The target is the sporulation protein YqfC from Clostridium.

Target sequence: MSRLERNKESKLEKLDIPKDIVLSFPKIEIIGRNEIRIENHKGIIIFDKQEIKLKTKVGVLKILGDNFNLLFMGGETLIIEGDLKSLEYEGGK

Starting minibinder sequence: SRRRRFLRAVRSIAEELKKAAEEGDEESLRALMSALARPLSNYFNGGSDEAAAAYKSRLESRFSLDEVKAMSVDEFIAAVLRLQ

In silico complex, binder last:
């Protein structure tokens, strides 16, 4: 990691002290409509062809689509391929 | 390779299944068993929906929580691969 990148990371950490709490929140990356990467999940409730439900610190994440295929799961990381239709938190705001 | 990607997916799911079994988390165990169905169908059956449904049913009935807890990851993977 370059010296500039390390300095940038250090400044962000100081400016975002409440961000330690935010960094425990789920991070969701969607690439196109066909790949979903999730970090900091708290477990799987449902994994089906058309539906995935995950526990997170901020609620249950519901992912709807088709042809869901789990490519990798390790630690709190999950990588899924499939045809994404919608993504929502159940019962939350 | 296709085989390597398949086995990596199956192994990662199997490791999480073992953790769920050790924690007594039957909900996660069932969800992870279901998650194995599509990789198996894609690899052995050309992505057939009928094959995936059959794998899901067999996986949900074949392994109890106690059986998964007692197996090594490698033993579990071997047992799963014998379902095809």

Every structure and outcome described here was predicted by computation, and none was measured.

The first variant changed the binder's glutamate 27 to aspartate and alanine 35 to tyrosine. It ranked far worse than the starting design. Glu27 had packed against the target's Ile45 and formed a salt bridge with its Lys55, while Ala35 lay against its Phe47. The variant could not be placed on the target with confidence. A shorter acid may have lost reach, or a bulky ring may have crowded the interface, but the pairing left the cause open.

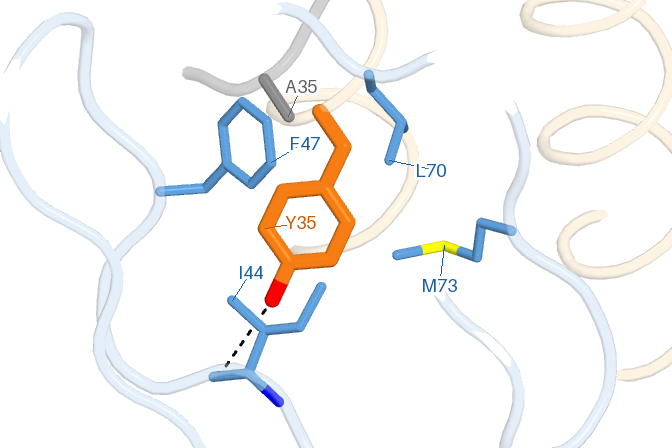
Alanine 35 to tyrosine near the target's Phe47 and Leu70, with the old side chain gray, the new one orange and target residues blue. Only one of the repeated predictions is pictured each time, with dashes for its possible hydrogen bonds; the text follows the consensus of the predictions, so the two can differ.

Changing arginine 38 to phenylalanine, in the binder's second helix, gave a variant that ranked better and became the running best. The arginine had touched the target's Asn69 but held a positive charge close to its Lys49. Phenylalanine packed against the target's Phe47, Asp48 and Lys49, probably replacing repulsion with useful nonpolar contact. The binder's Asn42 also gained a hydrogen bond to the target's Asn69, although contacts with the target's Ile45 and Ile46 were lost.

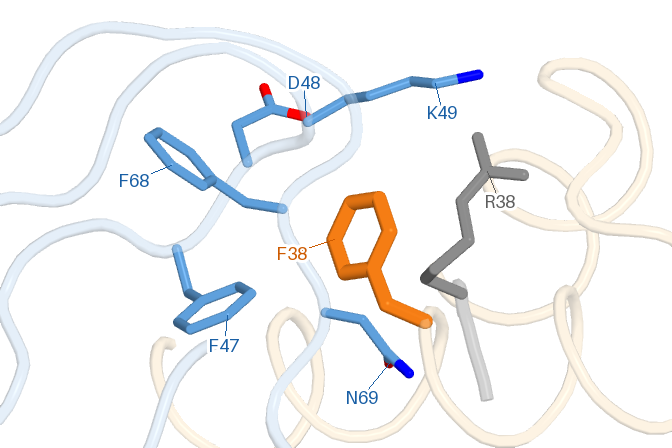
Arginine 38 to phenylalanine beside the target's Phe47, Asp48, Lys49 and Asn69.

With asparagine 42 changed to leucine, the design ranked far worse, and no reliable binding arrangement emerged. Leucine is similar in size to asparagine but cannot hydrogen bond through its side chain, so losing the link to the target's Asn69 was a likely cause.

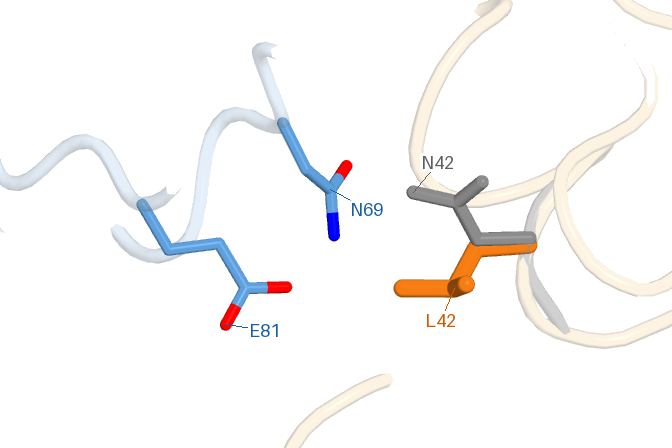
Asparagine 42 to leucine, overlaid on the earlier pose, near the target's Asn69 and Glu81.

The substitution of serine 12 to alanine, in the first helix, ranked far worse. Ser12 had nestled against the target's Phe72 and Met73 and hydrogen bonded to the Met73 backbone. Without it, the binder's placement was uncertain. Since alanine lacks only the hydroxyl group, that bond appeared to be an important anchor.

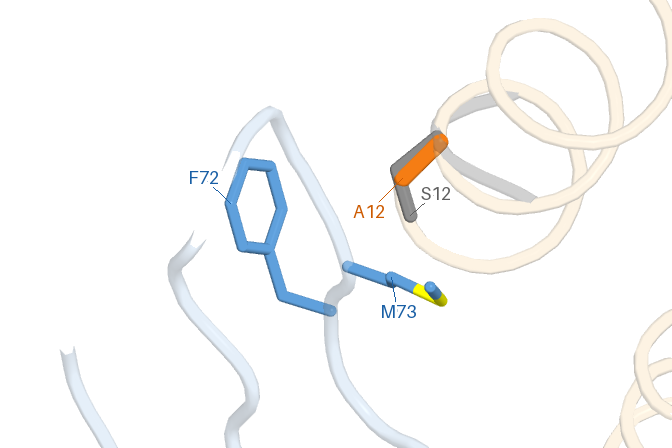
Serine 12 to alanine, overlaid on the earlier pose, beside the target's Phe72 and Met73.

Next came proline 39 to alanine, which ranked better and joined Phe38 in the running best. Proline had only grazed the target's Asn69 and Leu70, and alanine just brushed Asn69. Elsewhere, the binder's Glu27, Ser28 and Ala31 gained contacts along the target's Ile44 to Ile46, while its Lys56 lost a salt bridge to the target's Asp48. Proline interrupts helical hydrogen bonding, so alanine may have let the second helix settle more evenly.

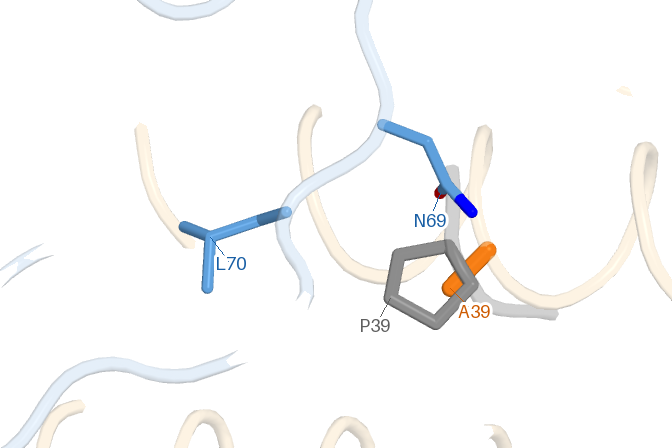
Proline 39 to alanine near the target's Asn69 and Leu70.

A variant with isoleucine 13 changed to leucine ranked worse. Both side chains packed against the target's Leu70 from the first helix, so the contacts did not explain the difference. Isoleucine branches closer to the backbone, and that shape may have fitted better.

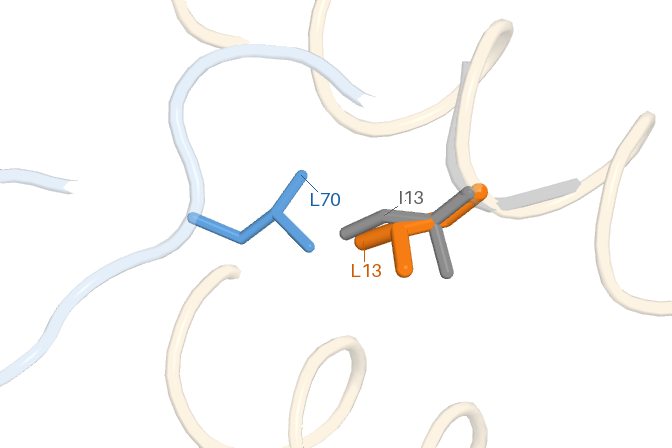
Isoleucine 13 to leucine beside the target's Leu70.

Combining alanine 9 to asparagine with serine 12 to alanine ranked far worse. Ala9 had rested on the target's Leu71, whereas asparagine hydrogen bonded to the backbone of Leu71 and Met73 and packed against Phe72. Ala12 still touched the target's Met73 but lacked serine's hydrogen bond and its contact with Phe72. Packing shifted elsewhere too, with the binder's Leu32 leaving the target's Ile44. The new bonds evidently did not rescue a design missing Ser12.

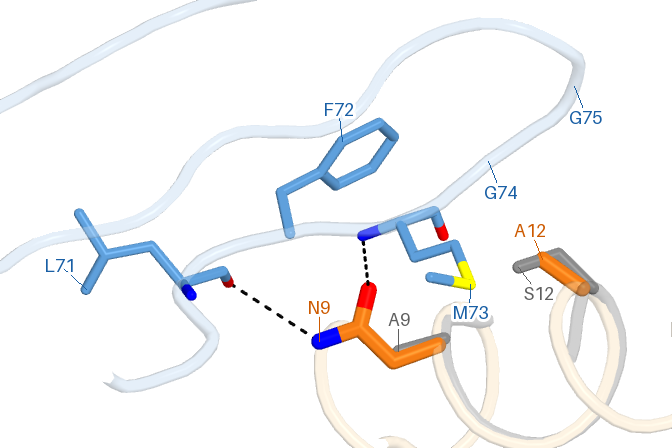
Alanine 9 to asparagine and serine 12 to alanine, with the old binder overlaid on the new pose, along the target's Leu71 to Gly75.

Arginine 8 to methionine, together with serine 34 to tyrosine, left the ranking about the same, and neither was kept. Arg8 had packed against the target's Phe72, but methionine found no lasting partner. Ser34 had hydrogen bonded to the backbone of the target's Phe47, whereas tyrosine merely skimmed Phe47 and Asp48. The binder's Lys56 regained its salt bridge to the target's Asp48, which may have offset these losses.

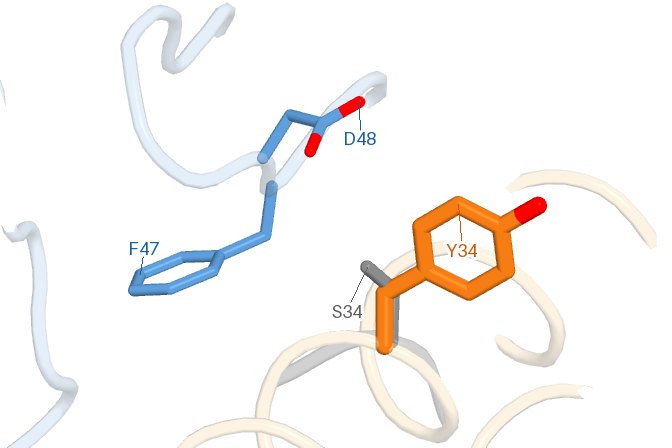
Serine 34 to tyrosine near the target's Phe47 and Asp48.

The ranking was also essentially unchanged by glutamate 16 to valine, so the running best stood. Glutamate had packed against the target's Met73, and valine touched both Met73 and Gly74. The negative charge therefore seemed unnecessary at this first-helix position.

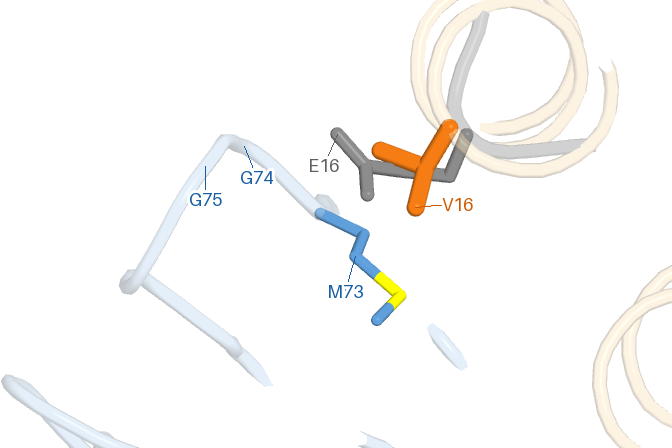
Glutamate 16 to valine beside the target's Met73, Gly74 and Gly75.

At the same position, glutamate 16 to tyrosine ranked worse. The ring kept the contact with the target's Met73 and also reached its His41. Since valine had been tolerated, the trouble was more plausibly aromatic bulk than lost charge. Touching more of the target did not ensure a better fit.

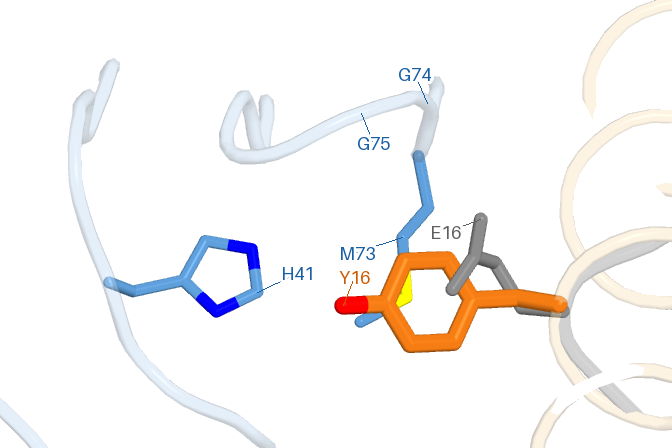
Glutamate 16 to tyrosine near the target's His41, Met73 and Gly74.

When serine 28 to histidine was paired with aspartate 49 to methionine, the variant ranked far worse. Ser28 had hydrogen bonded to the backbone of the target's Ile44, and Asp49, in the third helix, had formed a salt bridge with the target's Lys49. No dependable pose was found. Histidine may have been too large so near the target's backbone, and methionine cannot pair with a charge, so either could have been responsible.

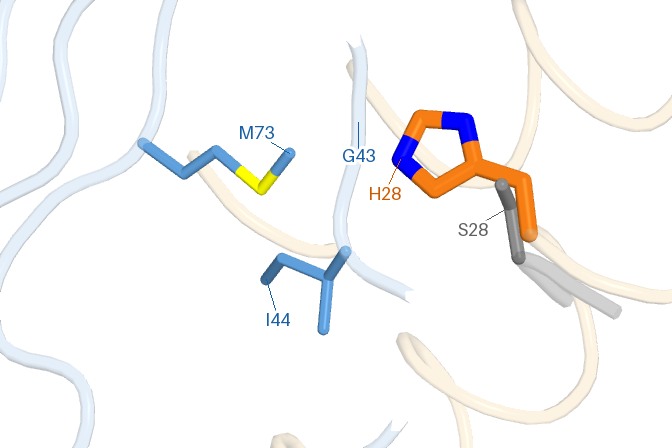
Serine 28 to histidine near the target's Gly43, Ile44 and Met73.

Isoleucine 13 to valine and asparagine 42 to threonine together ranked far worse, with the binding geometry unresolved. Both substitutions shortened a side chain, which could have loosened packing on the target's Leu70 and put its Asn69 beyond hydrogen-bonding reach. Their effects could not be separated, although each position had already responded poorly to leucine.

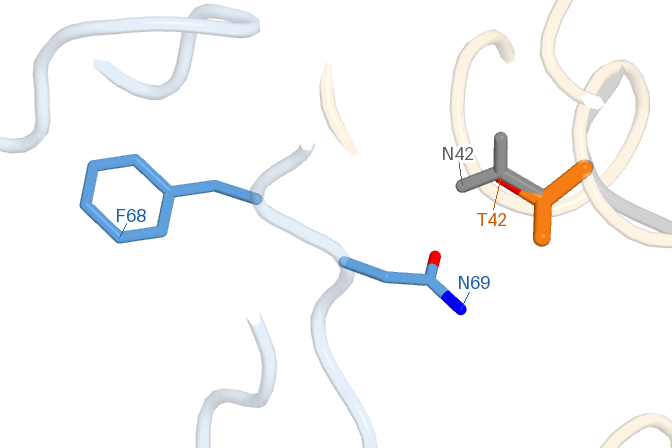
Asparagine 42 to threonine, overlaid on the earlier pose, near the target's Phe68 and Asn69.

In a binder loop, glycine 47 to isoleucine ranked far worse. Glycine had made only glancing contact with the target's Lys49, and isoleucine made no consistent contact, which hardly accounted for so large a drop. Glycine permits backbone angles that isoleucine resists, so the loop leading into the third helix may have been strained.

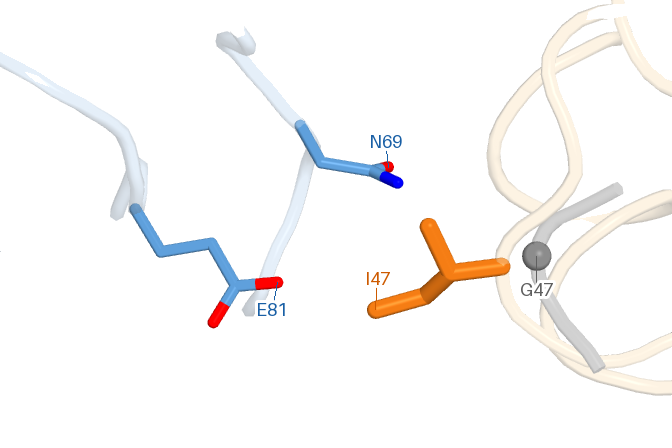
Glycine 47 to isoleucine, with the old binder overlaid on the new pose, and the target's Asn69 and Glu81.

A variant carrying alanine 31 to leucine and leucine 32 to isoleucine ranked far worse. In the running best, Ala31 fitted against the target's Ile44 and Ile46, and Leu32 lay between its Ile44 and Met73. The altered binder had no convincing position on the target. This hydrophobic patch may have had little room for extra volume or different branching, though neither substitution was tested alone.

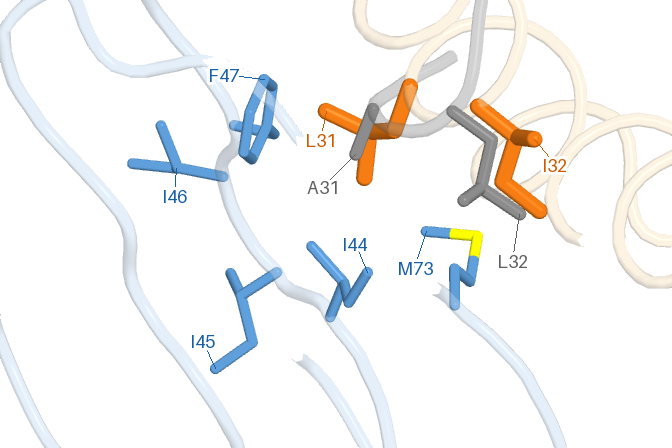
Alanine 31 to leucine and leucine 32 to isoleucine beside the target's Ile44 to Phe47 and Met73.

The pair arginine 5 to lysine and glutamate 27 to isoleucine ranked better, and both entered the running best. Arg5 had scarcely reached the target's Leu71 and Glu81, whereas lysine packed against Leu71 and formed a salt bridge with Glu81. Ile27 gave up the salt bridge to the target's Lys55 but kept the contact with its Ile45, a natural partner for a nonpolar side chain. The binder's Lys56 also paired again with the target's Asp48. Either substitution, or both, could have supplied the gain.

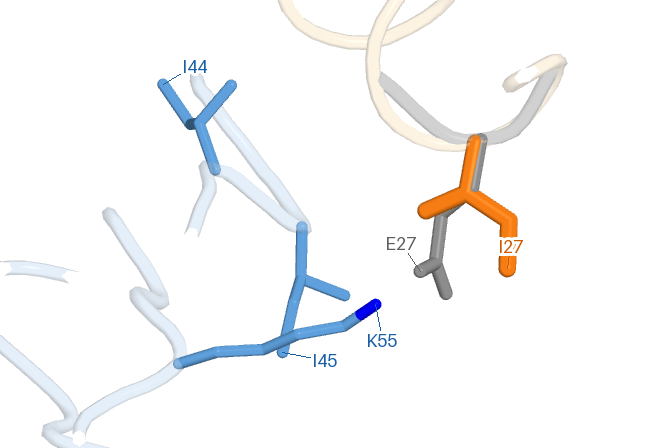
Glutamate 27 to isoleucine near the target's Ile44, Ile45 and Lys55.

Changing alanine 35 to methionine and phenylalanine 38 to arginine ranked far worse. Methionine kept alanine's contacts with the target's Phe47 and Leu70 and added Ile44 and Met73. Arginine lost the ring's packing on the target's Phe47 and Asp48 and only brushed its Lys49. The binder's Arg8, Ala9 and Ala31 also lost contacts. Arginine had already fared worse than phenylalanine here, and the larger methionine may additionally have wedged the surfaces apart.

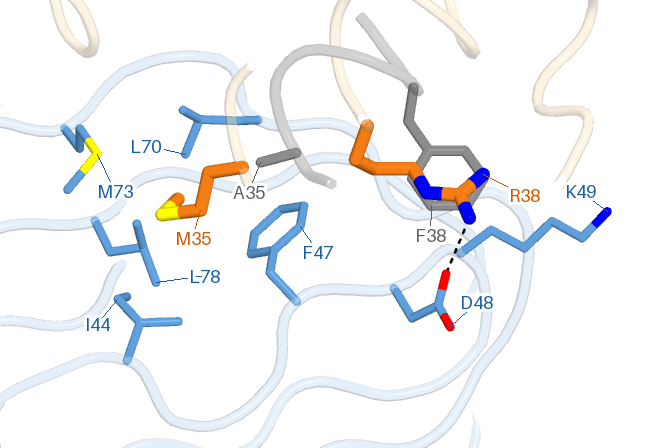
Alanine 35 to methionine and phenylalanine 38 to arginine near the target's Ile44, Phe47, Lys49, Leu70 and Met73.

The best design overall carried arginine 5 to lysine, glutamate 27 to isoleucine, arginine 38 to phenylalanine and proline 39 to alanine. It ranked far better than the starting design, and its interface was predicted with confidence.

Final minibinder sequence: SRRRKFLRAVRSIAEELKKAAEEGDEISLRALMSALAFALSNYFNGGSDEAAAAYKSRLESRFSLDEVKAMSVDEFIAAVLRLQ

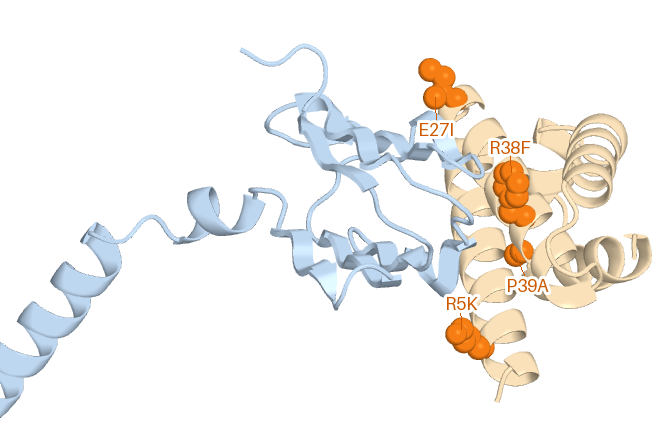
The final complex, with the target pale blue, the binder pale orange and side chains that differ from the start shown as orange spheres.

The predictions favored a binder that laid its first two helices over the target's hydrophobic strands, around Ile44 to Phe47 and Leu70 to Met73. On the binder, the clearest preferences were Ser12 for hydrogen bonding to the target's Met73 backbone, Asn42 for bonding to its Asn69, Ile13 against its Leu70, and aromatic Phe38 beside its Phe47 and Lys49. The binder's Ala39 and Gly47 seemed to serve backbone shape. Paired substitutions gave more tentative support to the binder's small Ser28, Ala31 and Ala35, nonpolar Ile27 and Leu32, and charged Lys5 and Asp49, which faced the target's Glu81 and Lys49 respectively.

The predictions argued against a positive charge near the target's Lys49 and, in the binder, against proline at position 39, tyrosine at 16, a branched residue at 47 and loss of the hydrogen bonds at 12 and 42. Designs that enlarged the binder's Ala31 or Ala35 also fared poorly, though always alongside another substitution. Overall, a close fit appeared to matter more than added bulk.